Student: The target is a putative restriction endonuclease domain-containing protein from Pseudomonadota: MDGLIYRLGLFRSPFDKLRANGKVLNLMAVTPKRANDTIAMNLIAHVHAHLRGSLCRVHSDEMKVRVQTETDDNFFYPDLHVTCSADDTHEQFNTQPKLIVEILSDATERYDRAEKFHHYRKLTSLDEYVLIAQDTQRVECYRRVEQWDLQLFQQGQAFFFASIDCVVDIGDIYEGVRLGSDD
The starting design is a 92-residue minibinder: MTFIEKVKSLFKFYLLQLKRVAKHFIKKAARKVKKVLAGEPDEDDKGATVGEVLKDLGKKYKASVKEFIKNSLRALKKVLKEYLDDLKKKNN

This is the structural model for those sequences.
């Protein structure tokens, strides 16, 4: 497949189609829309205020999450993650996130729902994986206690990061976000 | 985890979440009512009376509870299915 794509001139080099490890893919898909940044800031502000004084720390997309197994070693830059582990002391990555949040974009949506989630579920520390739409007020949530079953939350509903006991109004997540269609 | 332990864990989880939802809507109602009476309503409350604000929040609260009941039943069904599948493996 990749060799055929290069022969047809669809990509300039193999590096144009880099593996979705956290660091390189984030740089290549990097120019987040204003909506992504606003949502991330709203979430970080809410979660940070909630975790104040606890052993838990929230991290932005500047901190990697390492998912290591006997056969694989992958690094990701989730839009937001929380670790409550004293063992997470490495300067550049965490290995024991309790909560991971991804803000969906057209470029990464399928990958975030399928392949990233598959990797993240290998983390025994992970209790909750949350996907936030940019184009409508929609939150998708997968929790270990719910056997990783999809839970949907929409405009007008309260949402909570159950893993960290943090309640957030869906509208507050989208504060200051211009949604593409009012109708 | 045994079947019974999974069911107890889910029940405890959903009971806690229902309490969290109720507390959240109570706090939100108090805050919104205070802002309406101070003449500084939220944008979605502009022009609304206190009664209209509370009625709207009540609808949203009922919708949230309805979704929790739906989700809890789906999660219990999944736990039961896994248990029955495990029984089939042992009996085969």
């Amino acid at each position: 497949m990749d060799g055929l794509i290069y022969r047809l001139g669809l990509f300039r080099s193999p590096f144009d189609k880099l593996r979705a490890n956290g660091k390189v893919l984030n740089l290549m898909a990097v120019t987040p829309k204003r909506a992504n940044d606003t949502i991330a800031m709203n979430l970080i502000a809410h979660v940070h205020a909630h975790l104040r004084g606890s052993l838990c720390r929230v991290h932005s997309d500047e901190m990697k999450v390492r998912v290591q197994t006997e056969t694989d070693d992958n690094f990701f830059y989730p839009d937001l993650h929380v670790t409550c582990s004293a063992d997470d002391t490495h300067e550049q990555f965490n290995t024991q996130p309790k909560l991971i949040v991804e803000i969906l974009s057209d470029a990464t949506e399928r990958y975030d729902r399928a392949e990233k989630f598959h990797h993240y579920r290998k983390l025994t520390s992970l209790d909750e994986y949350v996907l936030i739409a940019q184009d409508t007020q929609r939150v998708e949530c997968y929790r270990r206690v719910e056997q990783w079953d999809l839970q949907l939350f929409q405009q007008g509903q309260a949402f909570f990061f159950a893993s960290i006991d943090c309640v957030v109004d869906i509208g507050d997540i989208y504060e200051g976000v211009r949604l593409g269609s009012d109708d | 985890m045994t079947f019974i332990e999974k069911v107890k864990s889910l029940f405890k989880f959903y009971l806690l979440q229902l309490k969290r939802v109720a507390k959240h809507f109570i706090k939100k109602a108090a805050r919104k009512v205070k802002k309406v009476l101070a003449g500084e309503p939220d944008e979605d409350d502009k022009g609304a009376t206190v009664g209209e604000v509370l009625k709207d929040l009540g609808k949203k609260y009922k919708a949230s509870v309805k979704e929790f009941i739906k989700n809890s039943l789906r999660a219990l069904k999944k736990v039961l299915k896994e248990y029955l599948d495990d029984l089939k493996k042992k009996n085969n």
Where do they meet?

Tutor: Binder helices 1 and 2 lie against strands and loops spanning target residues R143 to D169; every number in that range belongs to the target. The site mixes nonpolar V145, F160 and V167 with acidic E146, D149, D165 and D169. Every structure and binding verdict here is computed rather than measured.

Student: Is predicted binding better after A75T, or not?

Tutor: Better, yes. On helix 2, alanine makes no lasting contact, whereas threonine rests against target E146 and hydrogen-bonds to D149 and Q151. Its hydroxyl seems to suit this polar patch, although binder Y14 and F68 lose contacts. This variant becomes the baseline, the design that further replacements build on.

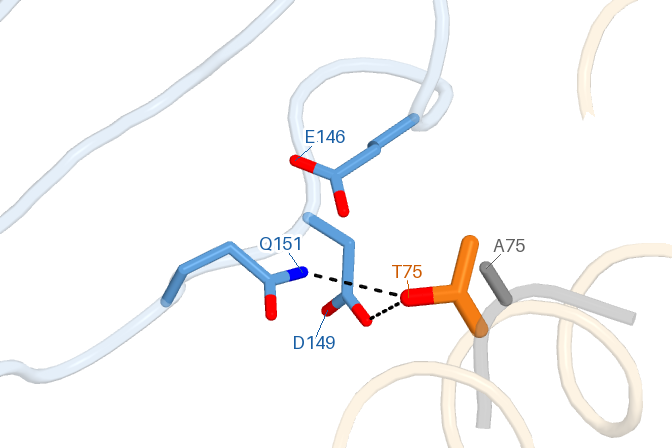
A75T with the old side chain gray, the new one orange, and target E146, D149 and Q151 blue. Here and below, any dashes link polar atoms that lie close in one sampled model; the text follows the consensus of the predictions, so the two can differ.

Student: Is the R20L variant expected to keep, gain or lose binding?

Tutor: Likely to lose a lot. Arginine, on helix 1, lies against target F160, forms a salt bridge with D165 and hydrogen-bonds to the A162 backbone. Leucine merely touches D165, and probably suffers from offering neither charge nor a hydrogen-bond donor.

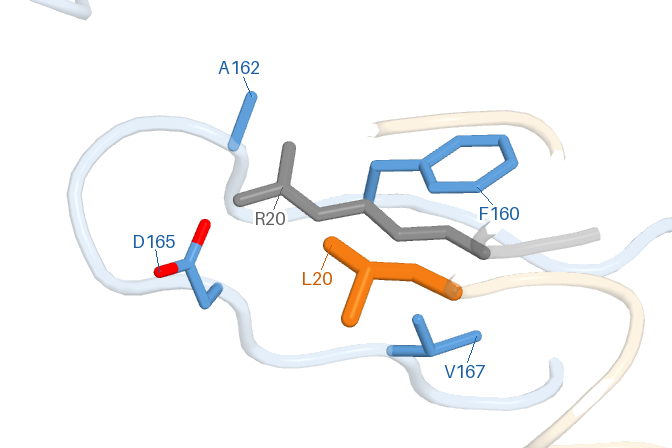
R20L beside target F160, A162, D165 and V167.

Student: H24M would impair recognition of the target. True?

Tutor: True, as predicted. Histidine, on helix 1, touches target V167 and hydrogen-bonds to D169. Methionine reaches both, plus A158, but the added contact apparently cannot replace that bond.

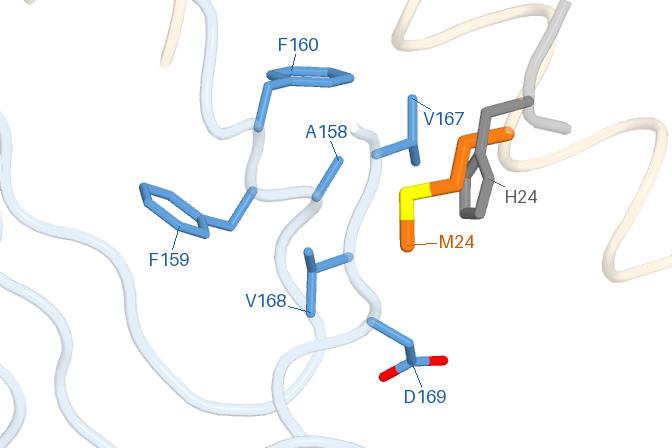
H24M beside target A158, V167 and D169.

Student: Does the T75K variant hold onto the target as well as the baseline?

Tutor: No, it is predicted to hold far less well. Lysine forms salt bridges with target E146 and D149 and bonds to the D149 and L150 backbone, but gives up threonine's hydrogen bonds to the D149 and Q151 side chains. A compact polar fit may matter more here than complementary charge.

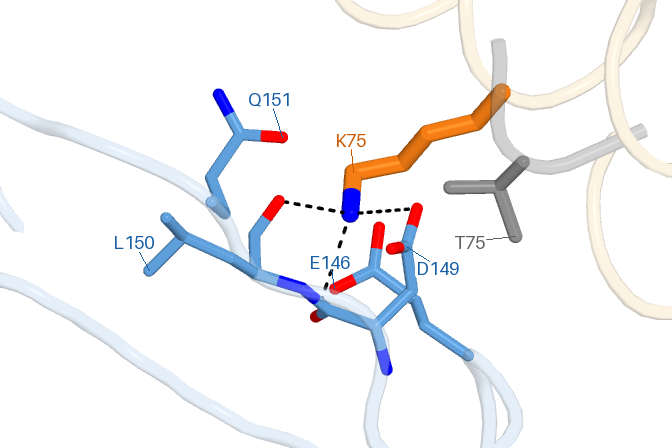
T75K beside target E146, D149, L150 and Q151.

Student: If the K78I variant were made, would it lose grip?

Tutor: Yes, its modelled grip loosens. Both side chains touch target D149 from helix 2. Elsewhere, binder K6 leaves target Q147 while other contacts form, so the contacts offer no clear explanation.

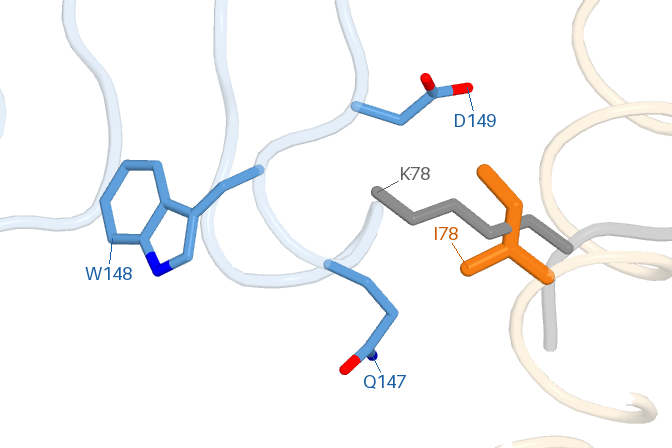
K78I beside target Q147, W148 and D149.

Student: Say whether K28Y hurts or helps binding.

Tutor: It hurts predicted binding badly. Lysine, on helix 1, forms a salt bridge with target D169, which the uncharged tyrosine only grazes. Losing that charge pair is the likely cause.

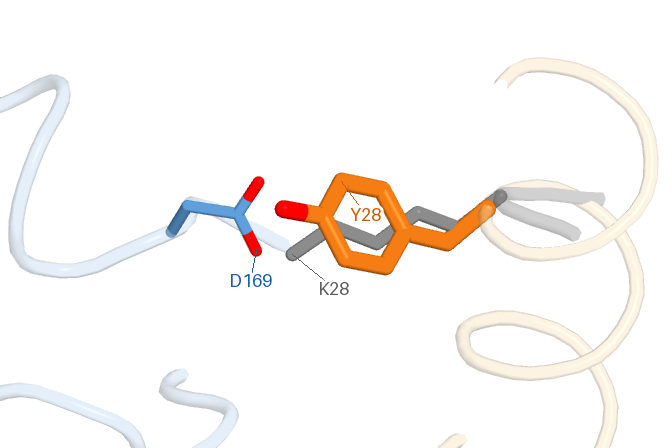
K28Y beside target D169.

Student: Is binding better after F13D?

Tutor: No, it is computed to be far worse. Phenylalanine, on helix 1, nestles against target R143, V145, E146 and A162. Aspartate finds no stable partner, and binder K6, L10 and V21 lose contacts too. It probably both strips away nonpolar surface and repels target E146.

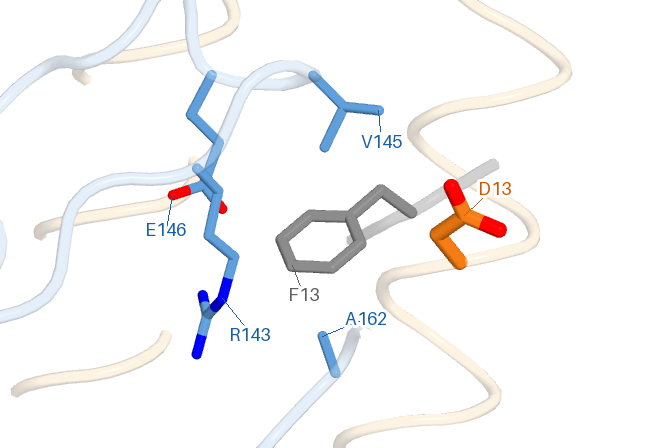
F13D beside target R143, V145, E146 and A162.

Student: Should I expect L10F to keep, gain or lose binding?

Tutor: Expect a large loss. Leucine, on helix 1, leans on target E146; phenylalanine has no settled contact, and binder K6 parts from target Q147. The rigid ring may be too bulky beside this loop.

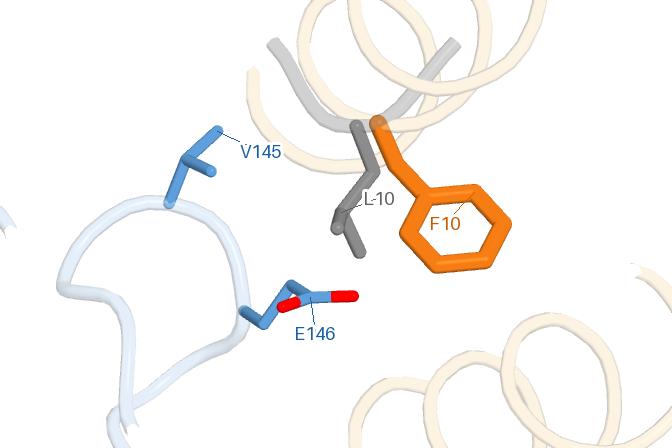
L10F beside target V145 and E146.

Student: S64T would impair recognition. True?

Tutor: Not true; predicted recognition improves. Serine, on helix 2, only brushes target A158, while threonine sits against it and hydrogen-bonds to its backbone. Binder E67 also gains contact with target F153 and Q157, though binder R74 loses its salt bridge to D149. The extra methyl may hold the hydroxyl in position. S64T joins A75T in the baseline.

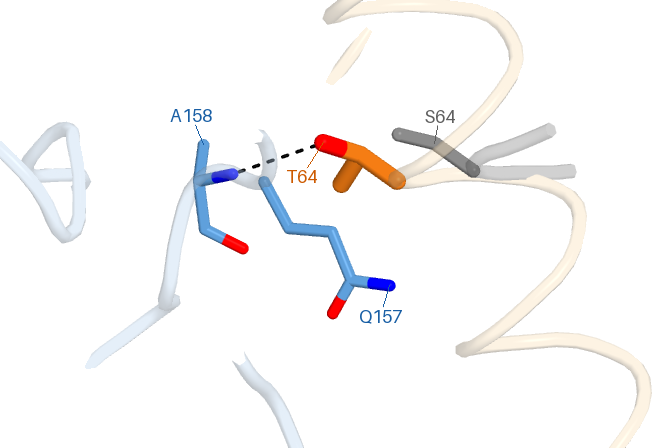
S64T beside target Q157 and A158.

Student: Does the H24V variant still hold on as well?

Tutor: No, it is predicted to hold far less well. No reliable bound arrangement emerges, so its contacts are unknown. Like methionine, valine cannot supply histidine's hydrogen bond to target D169, which may contribute.

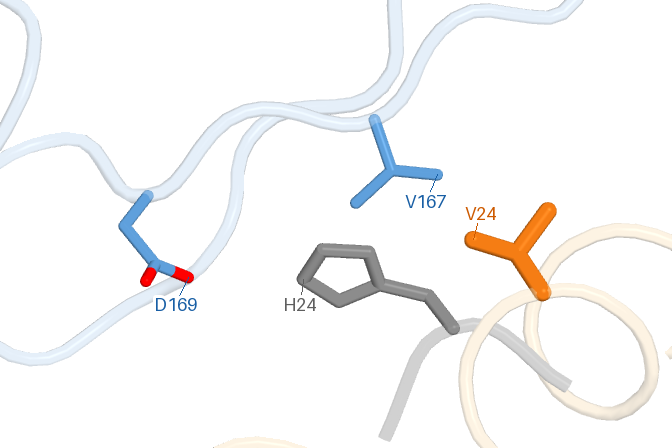
H24V with target V167 and D169.

Student: Would the K78A variant lose grip?

Tutor: No, its predicted grip stays about the same. In this baseline, lysine forms a salt bridge with target D169's fellow acid D149, which alanine scarcely reaches. That bridge seems dispensable, so isoleucine's earlier setback may reflect its branched shape more than lost charge. The baseline keeps lysine.

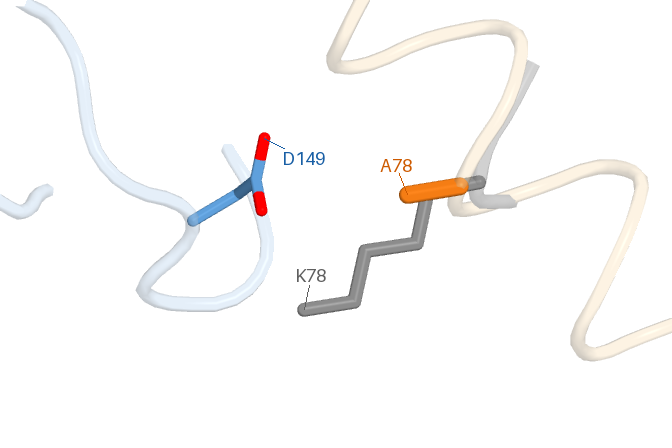
K78A beside target D149.

Student: Does T64V hurt or help?

Tutor: It hurts modelled binding greatly. Valine has nearly threonine's shape, with a methyl in place of the hydroxyl. It loses the bond to the target's A158 backbone and only skims G156, Q157 and A158, while binder F25 and E67 lose contacts. This points to a well-placed hydroxyl as the important feature.

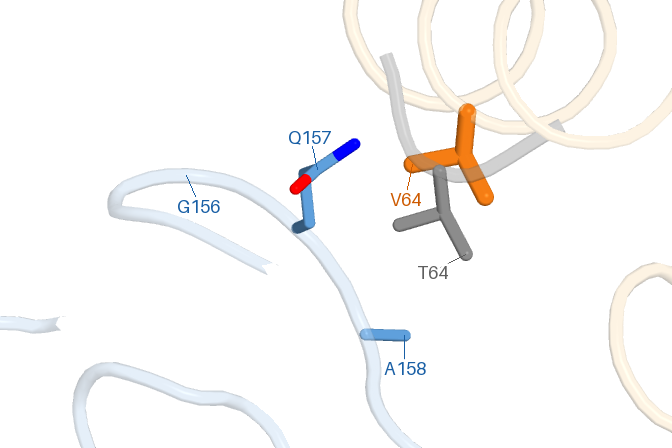
T64V beside target G156, Q157 and A158.

Student: Is binding better after K60R, or not?

Tutor: Not better; the prediction is essentially unchanged. Either side chain on helix 2 only grazes target G156, so there seems little to gain or lose. Lysine stays.

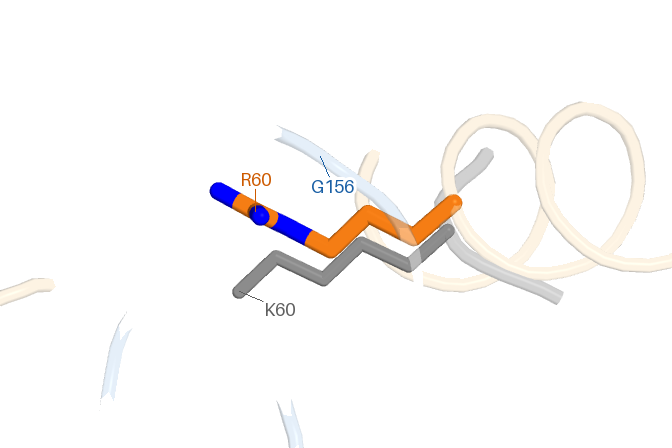
K60R beside target G156.

Student: Is F13L expected to keep, gain or lose binding?

Tutor: Likely to gain. Leucine retains phenylalanine's contacts with target V145 and E146 but drops R143 and A162. Meanwhile, binder L10, L16 and V21 pick up target V145, F160 and V167, respectively. A smaller side chain that remains nonpolar, unlike aspartate, may let helix 1 settle better. F13L enters the baseline.

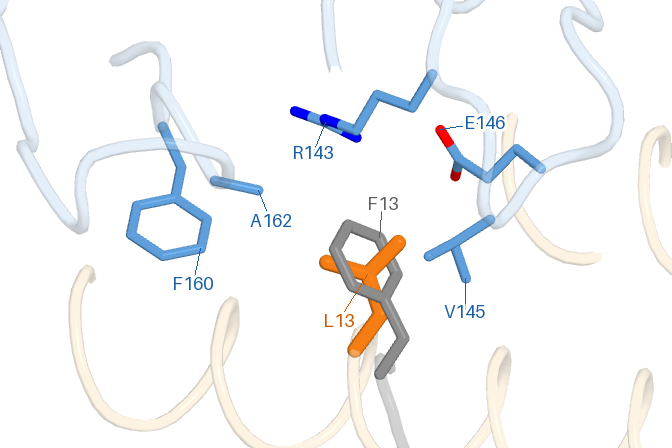
F13L beside target R143, V145, E146, F160 and A162.

Student: F25Y would impair recognition. True?

Tutor: Not true; predicted recognition stays about steady. Both rings rest on target A158 from helix 1, and tyrosine adds a hydrogen bond to D169. That bond may only repay the cost of displacing water. The baseline keeps phenylalanine.

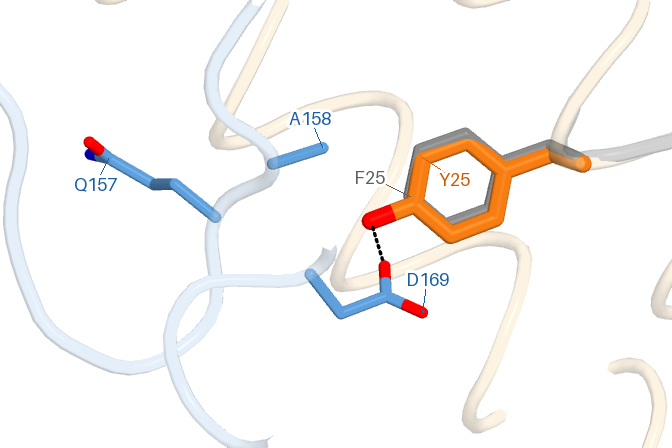
F25Y beside target Q157, A158 and D169.

Student: Does the K6T variant hold on as well as before?

Tutor: Yes, about as well, by prediction. Lysine and threonine both meet target Q147 from helix 1, suggesting that this contact needs no charge. The replacement is not carried forward.

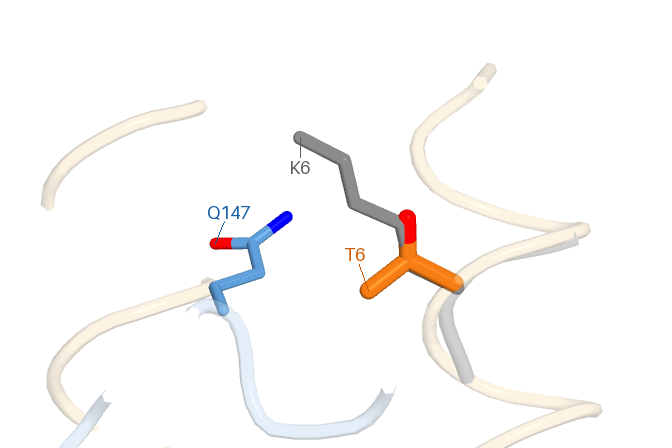
K6T beside target Q147.

Student: Which design ranks best overall?

Tutor: The one carrying A75T, S64T and F13L. Its predicted binding is far better than the start's, and its interface is confidently modelled. Its sequence is: MTFIEKVKSLFKLYLLQLKRVAKHFIKKAARKVKKVLAGEPDEDDKGATVGEVLKDLGKKYKATVKEFIKNSLRTLKKVLKEYLDDLKKKNN

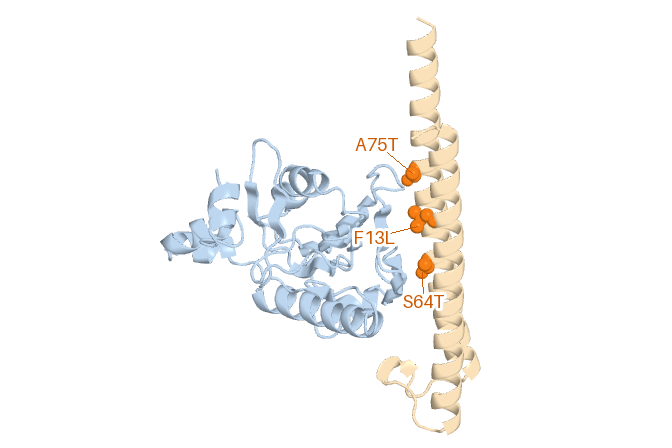
The whole final complex, with the target pale blue, the binder pale orange, and binder L13, T64 and T75 as orange spheres.

Student: So what does this target want from a binder?

Tutor: On helix 1, the predictions favor leucines at 10 and 13 against target V145 and E146. They also favor partners for the target's acidic strand: R20 for D165, and H24 and K28 for D169. On helix 2, they favor threonine at 64 to bond with the target's A158 backbone, and at 75 to bond with D149 and Q151.

Binder positions 6, 25, 60 and 78 appear more forgiving, accepting threonine, tyrosine, arginine and alanine, respectively. The predictions argue against phenylalanine at 10, aspartate at 13, tyrosine at 28, lysine at 75 and isoleucine at 78, and against trading the polar side chains at 20, 24 or 64 for nonpolar ones.